The binder covers a largely helical surface of a bacterial DUF3764 domain-containing protein, where clustered aspartates lie beside a hydrophobic patch of methionine, valine and isoleucine. The binder is a nanobody of 122 residues, and both chains are numbered sequentially, without an antibody numbering scheme. All structures and binding outcomes here are predictions, with no affinity measurements behind them.

Target sequence: METTVWTFSLSVPFAEWAAIYDSDDVAKMHADAGVQSLFRGVSKEDPAKVCAVQTAPVGVAQKLFEDNKEMIAGAGHVIETTVIHAYVDA

Starting design: EVQLVESGGGLVQPGGSLRLSCAASGFTFSDSDMGWFRQAPGQEREFVAWIFSSDGRTYYSDSAKGRFTISRDNAKNTVYLQMNSLKPEDTGVYFCAKLNYSPDTYKLSFSWGQGTQVTVSS

This is the structural model for those sequences.
């Protein structure tokens, strides 16, 4: 298990991206892959920036991102702005 | 095969109303989140409204809030968009959308209808 912290920019308002991120189909995909969403929110300084925090088996969160880039971009996530940091309990 | 067929578009004067319908087939309708997007000529497709399958929660773009209402009828496999107080900037092709999820590959994708034209002109 690892924790991944994601930051990225949106091409759409946060509420529109969040509607897709919170959708039942995304929740089902997360559950099936062992991903747990711990947080998703918008930057206080920049309404176009998101932070999302997830736990998952090692490598799984990034694999889902890579395998789903077209849908993720279609939801307003600006792919080239994505920064990922992975953490483990020591 | 997923099929989404929009209807109900047309020409309307500013301040008028239209009700769009999206007839859906080829999937379990009651399990699918669905929504509406629109596209004006020369512009990117933009979000209008979304409705969850699980609890019927709805989300709207800022431009749609207070004027448009999305709803679904699981018995008819149909999603609706009631559009009131229409403005010229609402002109565009309106597309019904759904997410597809493949549990074998953990993949999501959008399916789109062919669209229905809405023209708001004085």
């Amino acid at each position: 298990m690892e924790t991944t912290v994601w930051t990225f920019s949106l091409s759409v308002p946060f509420a529109e991206w969040a509607a897709i991120y919170d959708s039942d189909d995304v929740a089902k995909m997360h559950a099936d892959a062992g991903v747990q969403s711990l947080f998703r929110g918008v930057s206080k300084e920049d309404p176009a920036k998101v932070c999302a925090v997830q736990t998952a088996p090692v490598g799984v969160a990034q694999k889902l991102f890579e395998d789903n880039k077209e849908m993720i971009a279609g939801a307003g996530h600006v792919i080239e702005t994505t920064v990922i940091h992975a953490y483990v309990d020591a | 095969e997923v099929q989404l067929v929009e209807s109900g578009g047309g020409l309307v004067q500013p301040g008028g109303s239209l009700r769009l319908s999206c007839a859906a087939s080829g999937f379990t309708f009651s399990d699918s989140d669905m929504g509406w997007f629109r596209q004006a000529p020369g512009q990117e497709r933009e979000f209008v409204a979304w409705i969850f399958s699980s609890d019927g929660r709805t989300y709207y773009s800022d431009s749609a809030k207070g004027r448009f209402t999305i709803s679904r009828d699981n018995a008819k496999n149909t999603v609706y968009l009631q559009m009131n107080s229409l403005k010229p900037e609402d002109t565009g092709v309106y597309f019904c959308a759904k997410l597809n999820y493949s549990p074998d590959t953990y993949k999501l994708s959008f399916s789109w209808g062919q669209g229905t034209q809405v023209t708001v002109s004085s």

At the outset, the binder's CDR1 and CDR2 loops gather around target Asp24, while CDR3 lies across target Met29 and Met71. Each step mutates the incumbent, the best binder design so far.

## Step 1: Positions 54 and 101

With Ser54 to Arg and Tyr101 to Gln, predicted binding suffers. Arg54 keeps the backbone hydrogen bond to target Asp24 but loses the one made by the serine hydroxyl. Tyr101 rests against target Lys28, Met29 and Asp32 and hydrogen-bonds to the last, whereas glutamine finds no steady partner. The cost cannot be assigned to either mutation alone, and both are dropped.

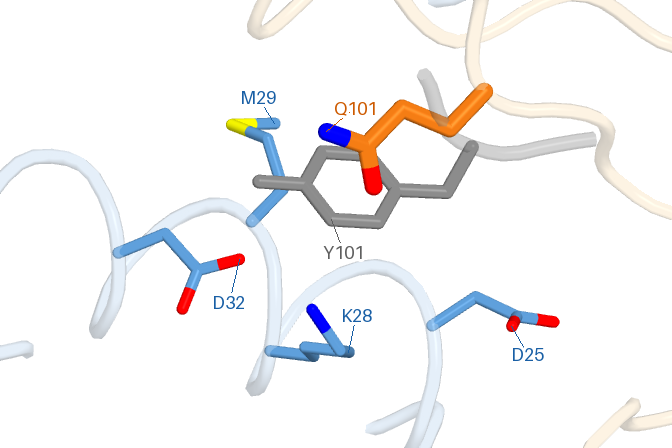
Tyr101 to Gln, with the old side chain gray, the new one orange, and target Asp25, Lys28, Met29 and Asp32 blue. Throughout, dashed lines are the polar contacts of just the one model drawn; some don't hold up in repeat predictions, and the text doesn't count them.

## Step 2: Positions 52 and 101

What Phe52 to Ser and Tyr101 to Trp do together is reduce predicted binding. Tryptophan reproduces the tyrosine's contacts, while Ser52 trades packing against target Asp22 and Ser23 for a hydrogen bond to Asp24. Lost nonpolar bulk at 52 may be responsible, though binder Tyr106 and Leu108 also lose some packing. The incumbent stands.

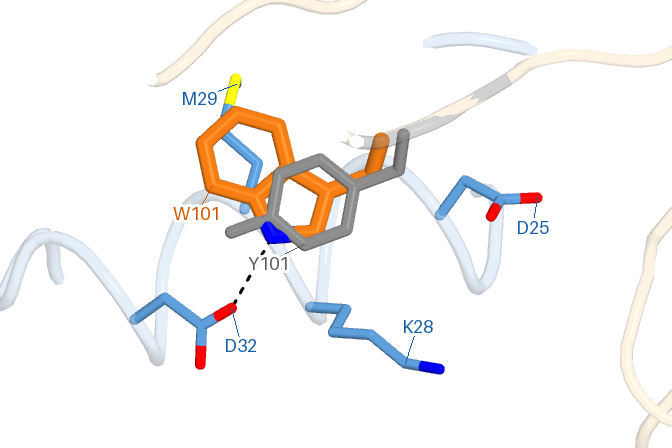
Tyr101 to Trp, beside target Asp25, Lys28, Met29 and Asp32.

## Step 3: Positions 52 and 107

Relative to the incumbent, Phe52 to Leu with Lys107 to Arg gives a better predicted binder. Leucine still meets target Ser23 but leaves Asp22. Where lysine merely lies against target Asp67, arginine adds a salt bridge and a hydrogen bond to that residue's backbone. Its guanidinium group, well suited to a carboxylate, plausibly explains the gain, although neither mutation is tested alone. Both are carried forward.

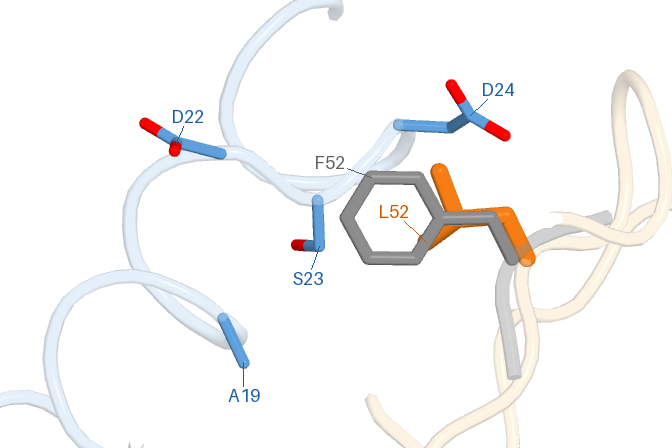
Phe52 to Leu, beside target Ala19, Asp22, Ser23 and Asp24.

## Step 4: Position 59

Tyr59 to Ile is evaluated next, and the prediction is unfavorable. Both side chains touch target Ala19, but binder Leu52 loses its contact with target Ser23. A short, branched residue may support this edge of the interface less well than a ring does. Tyrosine stays.

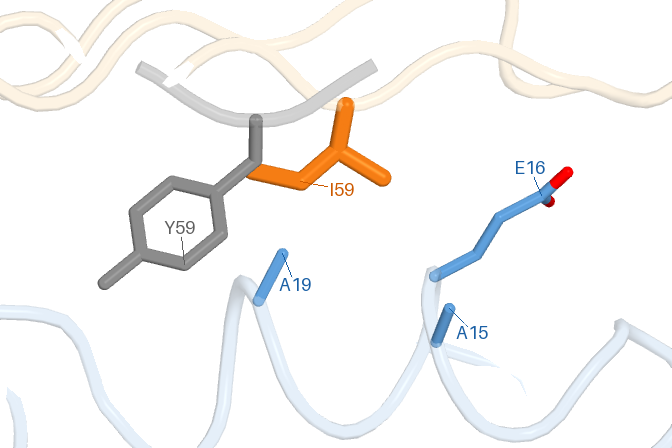
Tyr59 to Ile, near target Ala15, Glu16 and Ala19.

## Step 5: Positions 101 and 108

With Tyr101 to Thr and Leu108 to Phe, modelled binding suffers greatly. Threonine contacts target Asp25 and Met29 but gives up Lys28 and Asp32. Phe108 retains leucine's contacts with target Val26, Met29 and Met71 and its backbone bond to Asn68, while its packing shifts from Asp25 to that asparagine. The rigid ring may fit this patch poorly, but the two effects are not separated. Neither mutation is kept.

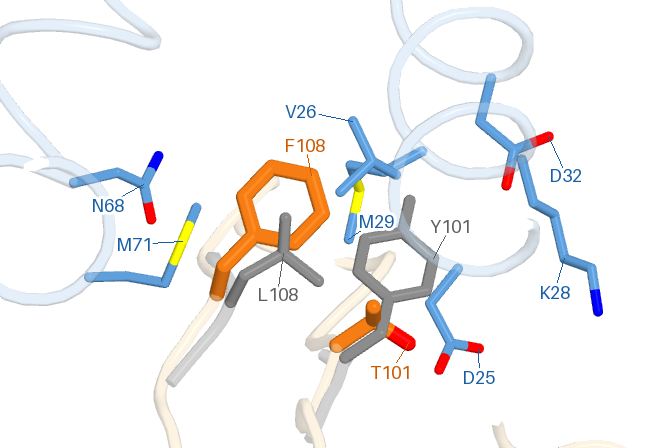
Leu108 to Phe and Tyr101 to Thr, among target Asp25, Val26, Met29, Asp32, Asn68 and Met71.

## Step 6: Position 101

In essence, Tyr101 to Asn leaves predicted binding as it was. Asparagine only grazes target Lys28, surrendering the ring's packing and the hydrogen bond to Asp32. Those contacts appear dispensable, or are offset as binder Tyr106 reaches target Met29 and the backbone of binder Asp33 bonds to target Asp25. The incumbent is unchanged.

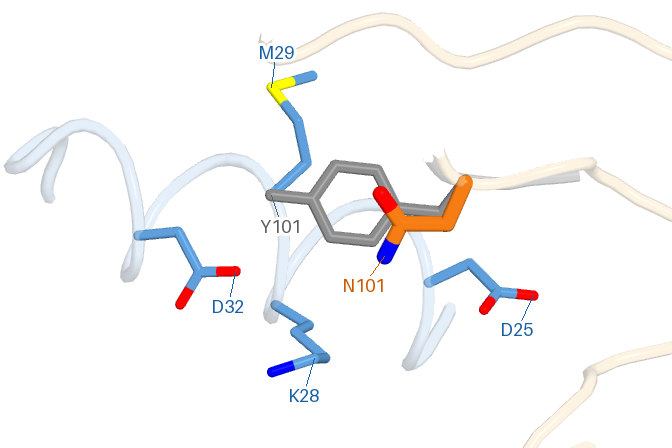
Tyr101 to Asn, facing target Asp25, Lys28, Met29 and Asp32.

## Step 7: Position 32

Compared with the incumbent, Ser32 to Asn yields a roughly equivalent predicted binder. Serine has no persistent target contact, and asparagine only brushes target Asp25, probably too lightly to matter. Serine is retained.

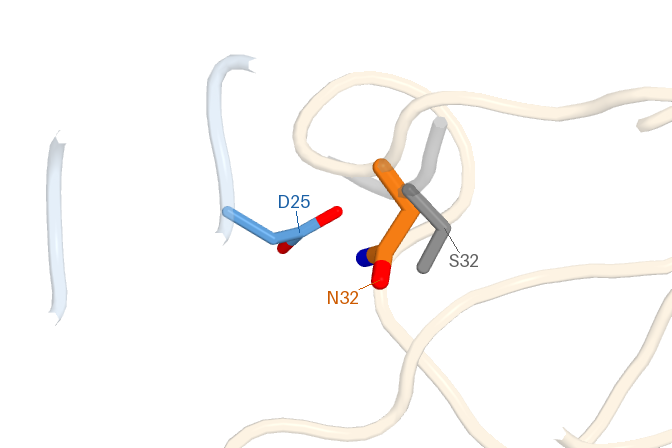
Ser32 to Asn, near target Asp25.

## Step 8: Position 106

Tyr106 to Met is assessed, and the computed verdict is neutral. Methionine preserves the packing against target Asp32 and Ala33 and the backbone hydrogen bond to Asn68, but loses Leu64. Elsewhere, binder Trp50 gains a hydrogen bond to target Ser23. The ring seems unnecessary, though the mutation is not adopted.

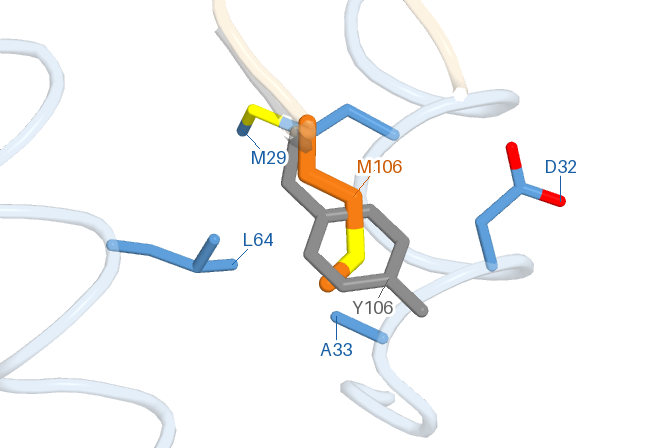
Tyr106 to Met, beside target Met29, Asp32, Ala33 and Leu64.

## Step 9: Positions 52 and 54

Under Leu52 to Tyr and Ser54 to Pro, predicted binding falls sharply. Tyr52 keeps the contact with target Ser23 and adds packing and a hydrogen bond at Ala19. Proline, having neither an amide hydrogen nor a hydroxyl, forfeits serine's hydrogen bonds to target Asp24. That loss is a likely cause, although strain from the larger tyrosine cannot be excluded. Both are discarded.

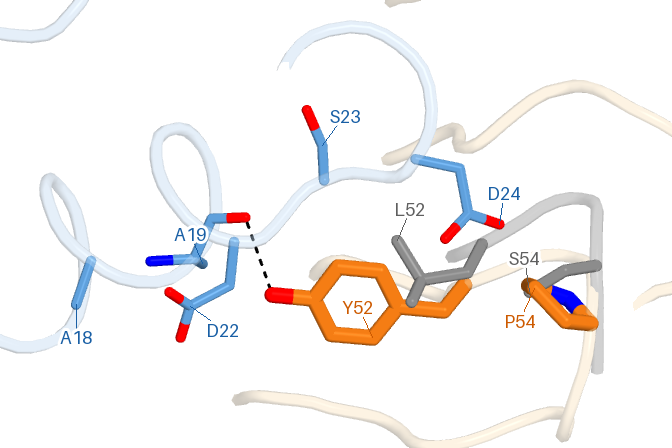
Leu52 to Tyr and Ser54 to Pro, with target Ala18, Ala19, Asp22, Ser23 and Asp24.

## Step 10: Position 33

What Asp33 to Ser does is boost predicted binding. The binder's aspartate holds a negative charge close to target Asp24 and Asp25. Serine removes it, keeps the hydrogen bond to the Asp24 backbone, and adds bonds to the Asp24 side chain and, through its own backbone, to Asp25. Binder Trp50 also gains hydrogen bonds to target Ala19 and Ser23. Relief of repulsion probably lets this region settle more closely, and Ser33 joins the incumbent.

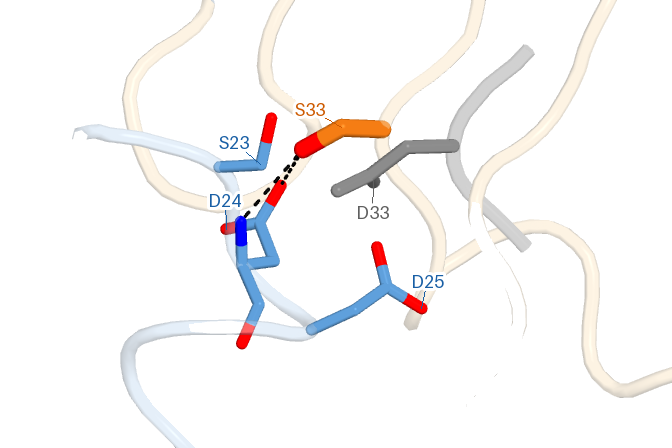
Asp33 to Ser, against target Ser23, Asp24 and Asp25.

## Step 11: Position 106

Relative to the new incumbent, Tyr106 to Gly makes a comparable binder in the model. Packing against target Asp32, Ala33 and Leu64 disappears, while the backbone hydrogen bond to Asn68 survives. This position therefore seems to contribute chiefly through its main chain. Tyrosine remains.

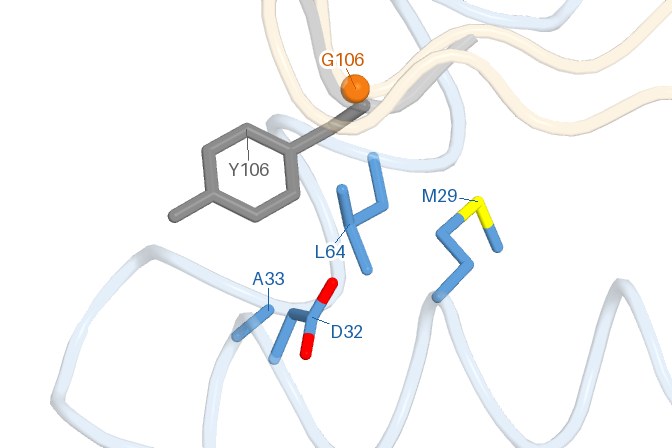
Tyr106 to Gly, near target Met29, Asp32, Ala33 and Leu64.

## Step 12: Position 54

Ser54 to Gln is tested, and the prediction is neutral. Glutamine replaces the hydroxyl's hydrogen bond to target Asp24 with packing and preserves the backbone bond, suggesting that the hydroxyl is expendable. The incumbent keeps serine.

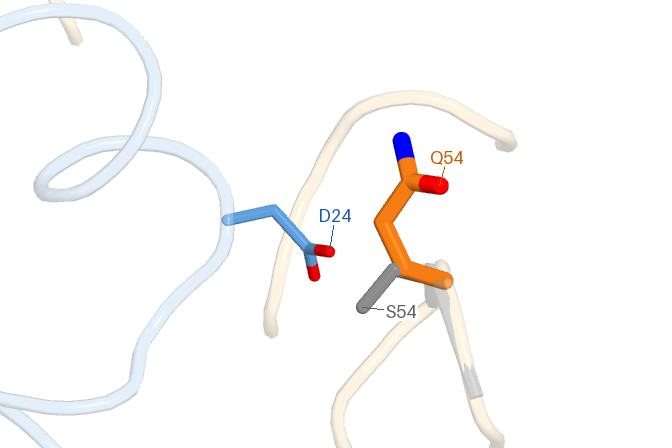
Ser54 to Gln, beside target Asp24.

## Step 13: Position 54

As for Ser54 to Lys, expected binding is essentially unaffected. Lysine likewise lies along target Asp24 and keeps the backbone bond. It forms no salt bridge, which may be why a complementary charge brings no benefit. It is not carried forward.

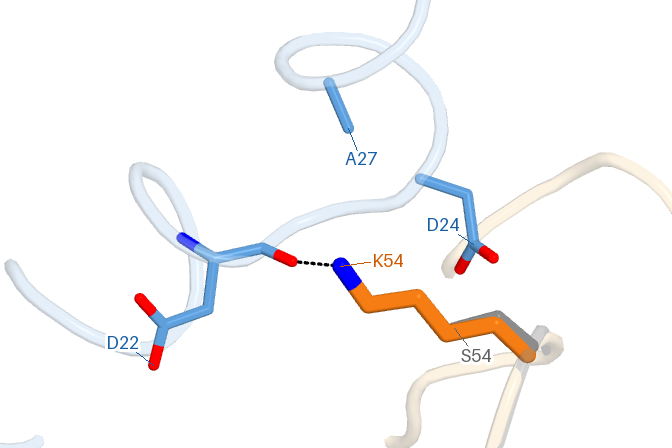
Ser54 to Lys, with target Asp22, Asp24 and Ala27.

## Step 14: Positions 59 and 103

The joint effect of Tyr59 to His and Pro103 to Gly is to reduce predicted binding. In this incumbent, Tyr59 spans target Ala18, Ala19 and Asp22 and hydrogen-bonds to Asp22. Histidine reaches only Ala19, and binder Arg57 loses its salt bridge to target Asp22. Residue 103 hardly meets target Asp32 in either form. The contacts point toward position 59, though glycine could also loosen CDR3. Both are rejected.

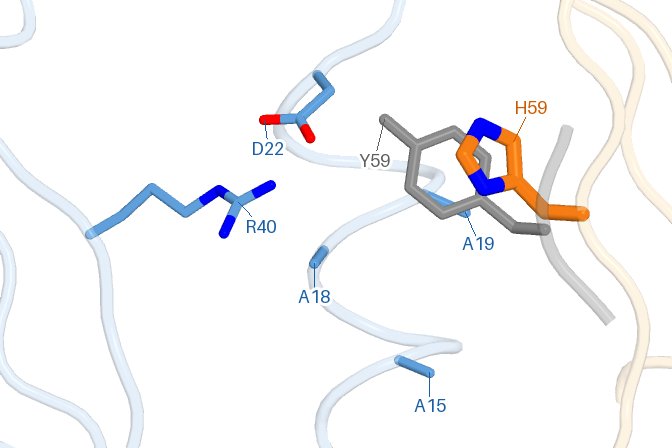
Tyr59 to His, among target Ala15, Ala18, Ala19, Asp22 and Arg40.

## Step 15: Position 33

Against the incumbent, Ser33 to Thr makes a far poorer predicted binder. Threonine still touches target Ser23 but loses all of serine's hydrogen bonds to Asp24 and Asp25, and binder Trp50 loses its bonds to target Ala19 and Ser23. The added methyl group apparently leaves too little room for this network to form. Serine stays.

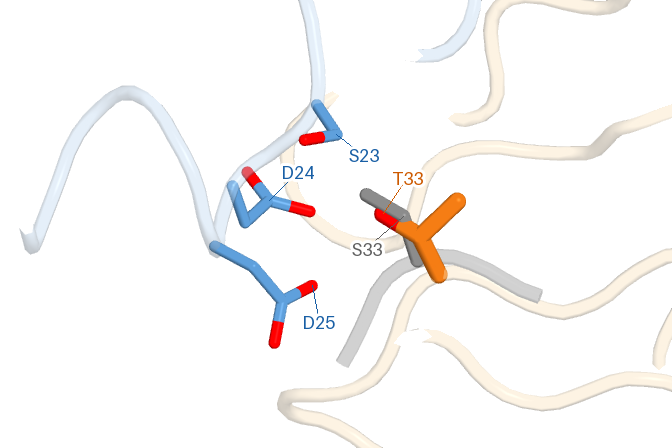
Ser33 to Thr, beside target Ser23, Asp24 and Asp25.

## Step 16: Positions 106 and 108

Tyr106 to Ser and Leu108 to Met are evaluated together, and the computed result is neutral. Ser106 sheds the ring's packing, but both positions keep their backbone bonds to target Asn68. Methionine covers target Asp25, Val26, Met29 and Met71 as leucine does, presumably because its flexible chain adapts to the same space. The incumbent holds.

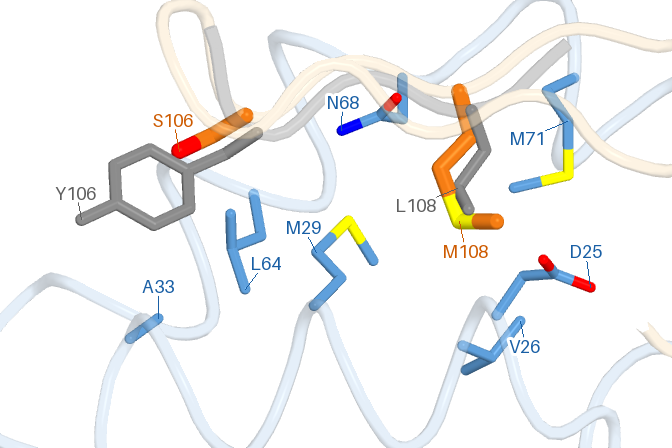
Leu108 to Met and Tyr106 to Ser, with target Val26, Met29, Ala33, Leu64, Asn68 and Met71.

## Step 17: Positions 33 and 107

With Ser33 to Asn and Arg107 to Lys, predicted binding suffers. Asparagine still hydrogen-bonds to target Asp24 and Asp25, though no longer through its own backbone. Lysine only skims target Asp67 and Asn68, losing arginine's salt bridge and hydrogen bond. This agrees with a role for Arg107, but the larger residue at 33 may share the cost. Neither is kept.

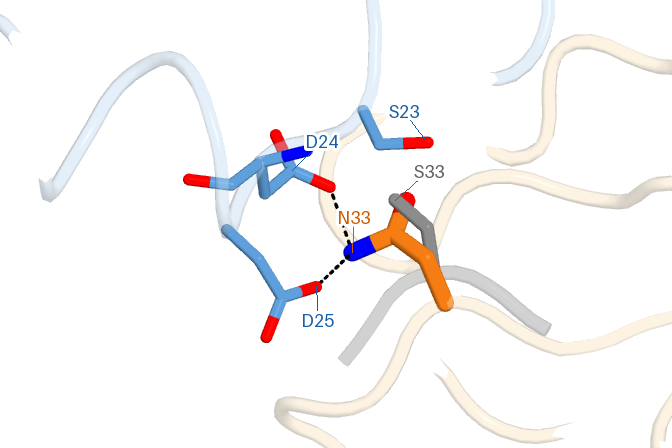
Ser33 to Asn, facing target Ser23, Asp24 and Asp25.

## Step 18: Positions 33 and 57

What Ser33 to Asp and Arg57 to Ser do is weaken modelled binding. Aspartate restores the like charge near target Asp24 and Asp25 and, of serine's hydrogen bonds, keeps only that to the Asp24 backbone. Ser57 abandons the salt bridge to target Asp22, to which binder Tyr59 also ceases to bond. Step 10 implicates Asp33, while the share due to Ser57 is unknown. Both are dropped.

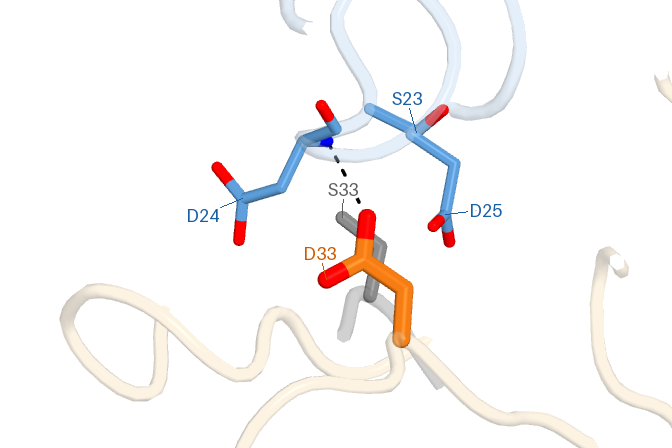
Ser33 to Asp, near target Ser23, Asp24 and Asp25.

## Step 19: Position 110

Relative to the incumbent, Phe110 to Arg is predicted to bind about equally well. Arginine keeps the contact with target Met71, loses Ile20 and hydrogen-bonds to the backbone of Gly74. The polar gain may balance the hydrophobic loss, and phenylalanine is retained.

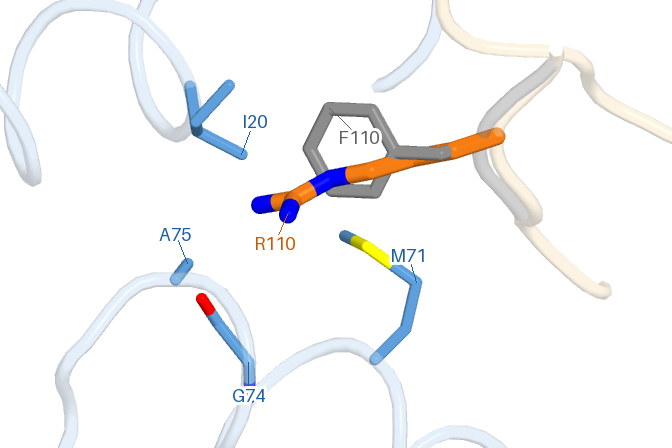
Phe110 to Arg, beside target Ile20, Met71, Gly74 and Ala75.

## The resulting design and the target's preferences

The best design carries Asp33 to Ser, Phe52 to Leu and Lys107 to Arg. It is predicted to bind far better than the starting design, and its interface is modelled with confidence.

Final design: EVQLVESGGGLVQPGGSLRLSCAASGFTFSDSSMGWFRQAPGQEREFVAWILSSDGRTYYSDSAKGRFTISRDNAKNTVYLQMNSLKPEDTGVYFCAKLNYSPDTYRLSFSWGQGTQVTVSS

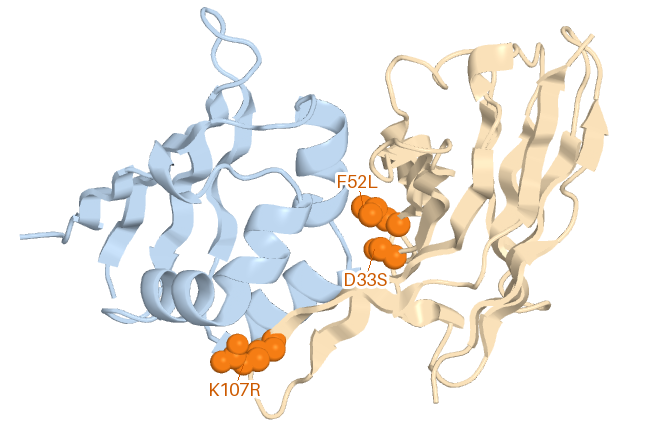
The final complex, with the target pale blue, the binder pale orange and the side chains that differ from the start as orange spheres.

The predictions favor a binder that meets target Asp24 and Asp25 with closely fitted hydrogen bonds. Binder position 33 is best served by small, neutral serine, with acidic aspartate and branched threonine to be avoided. Position 54 accepts serine, glutamine or lysine, each keeping the backbone bond to target Asp24. Proline, which breaks that bond, and arginine, which keeps it, appear only in unfavorable pairs. Near target Ala19 and Asp22, the favored binder has tyrosine at 59 in preference to isoleucine, alongside Trp50, Leu52 and Arg57, whose individual contributions remain unresolved.

In CDR3, paired mutations suggest arginine at 107 to engage target Asp67, and leucine or methionine, rather than phenylalanine, at 108 to cover target Val26, Met29 and Met71. Binder positions 101, 106 and 110 can each give up their aromatic ring at little predicted cost, with 106 keeping its backbone bond to target Asn68 throughout. Overall, the predictions favor precise polar pairing with the target's aspartates and an aliphatic fit to its hydrophobic patch over sheer side-chain bulk.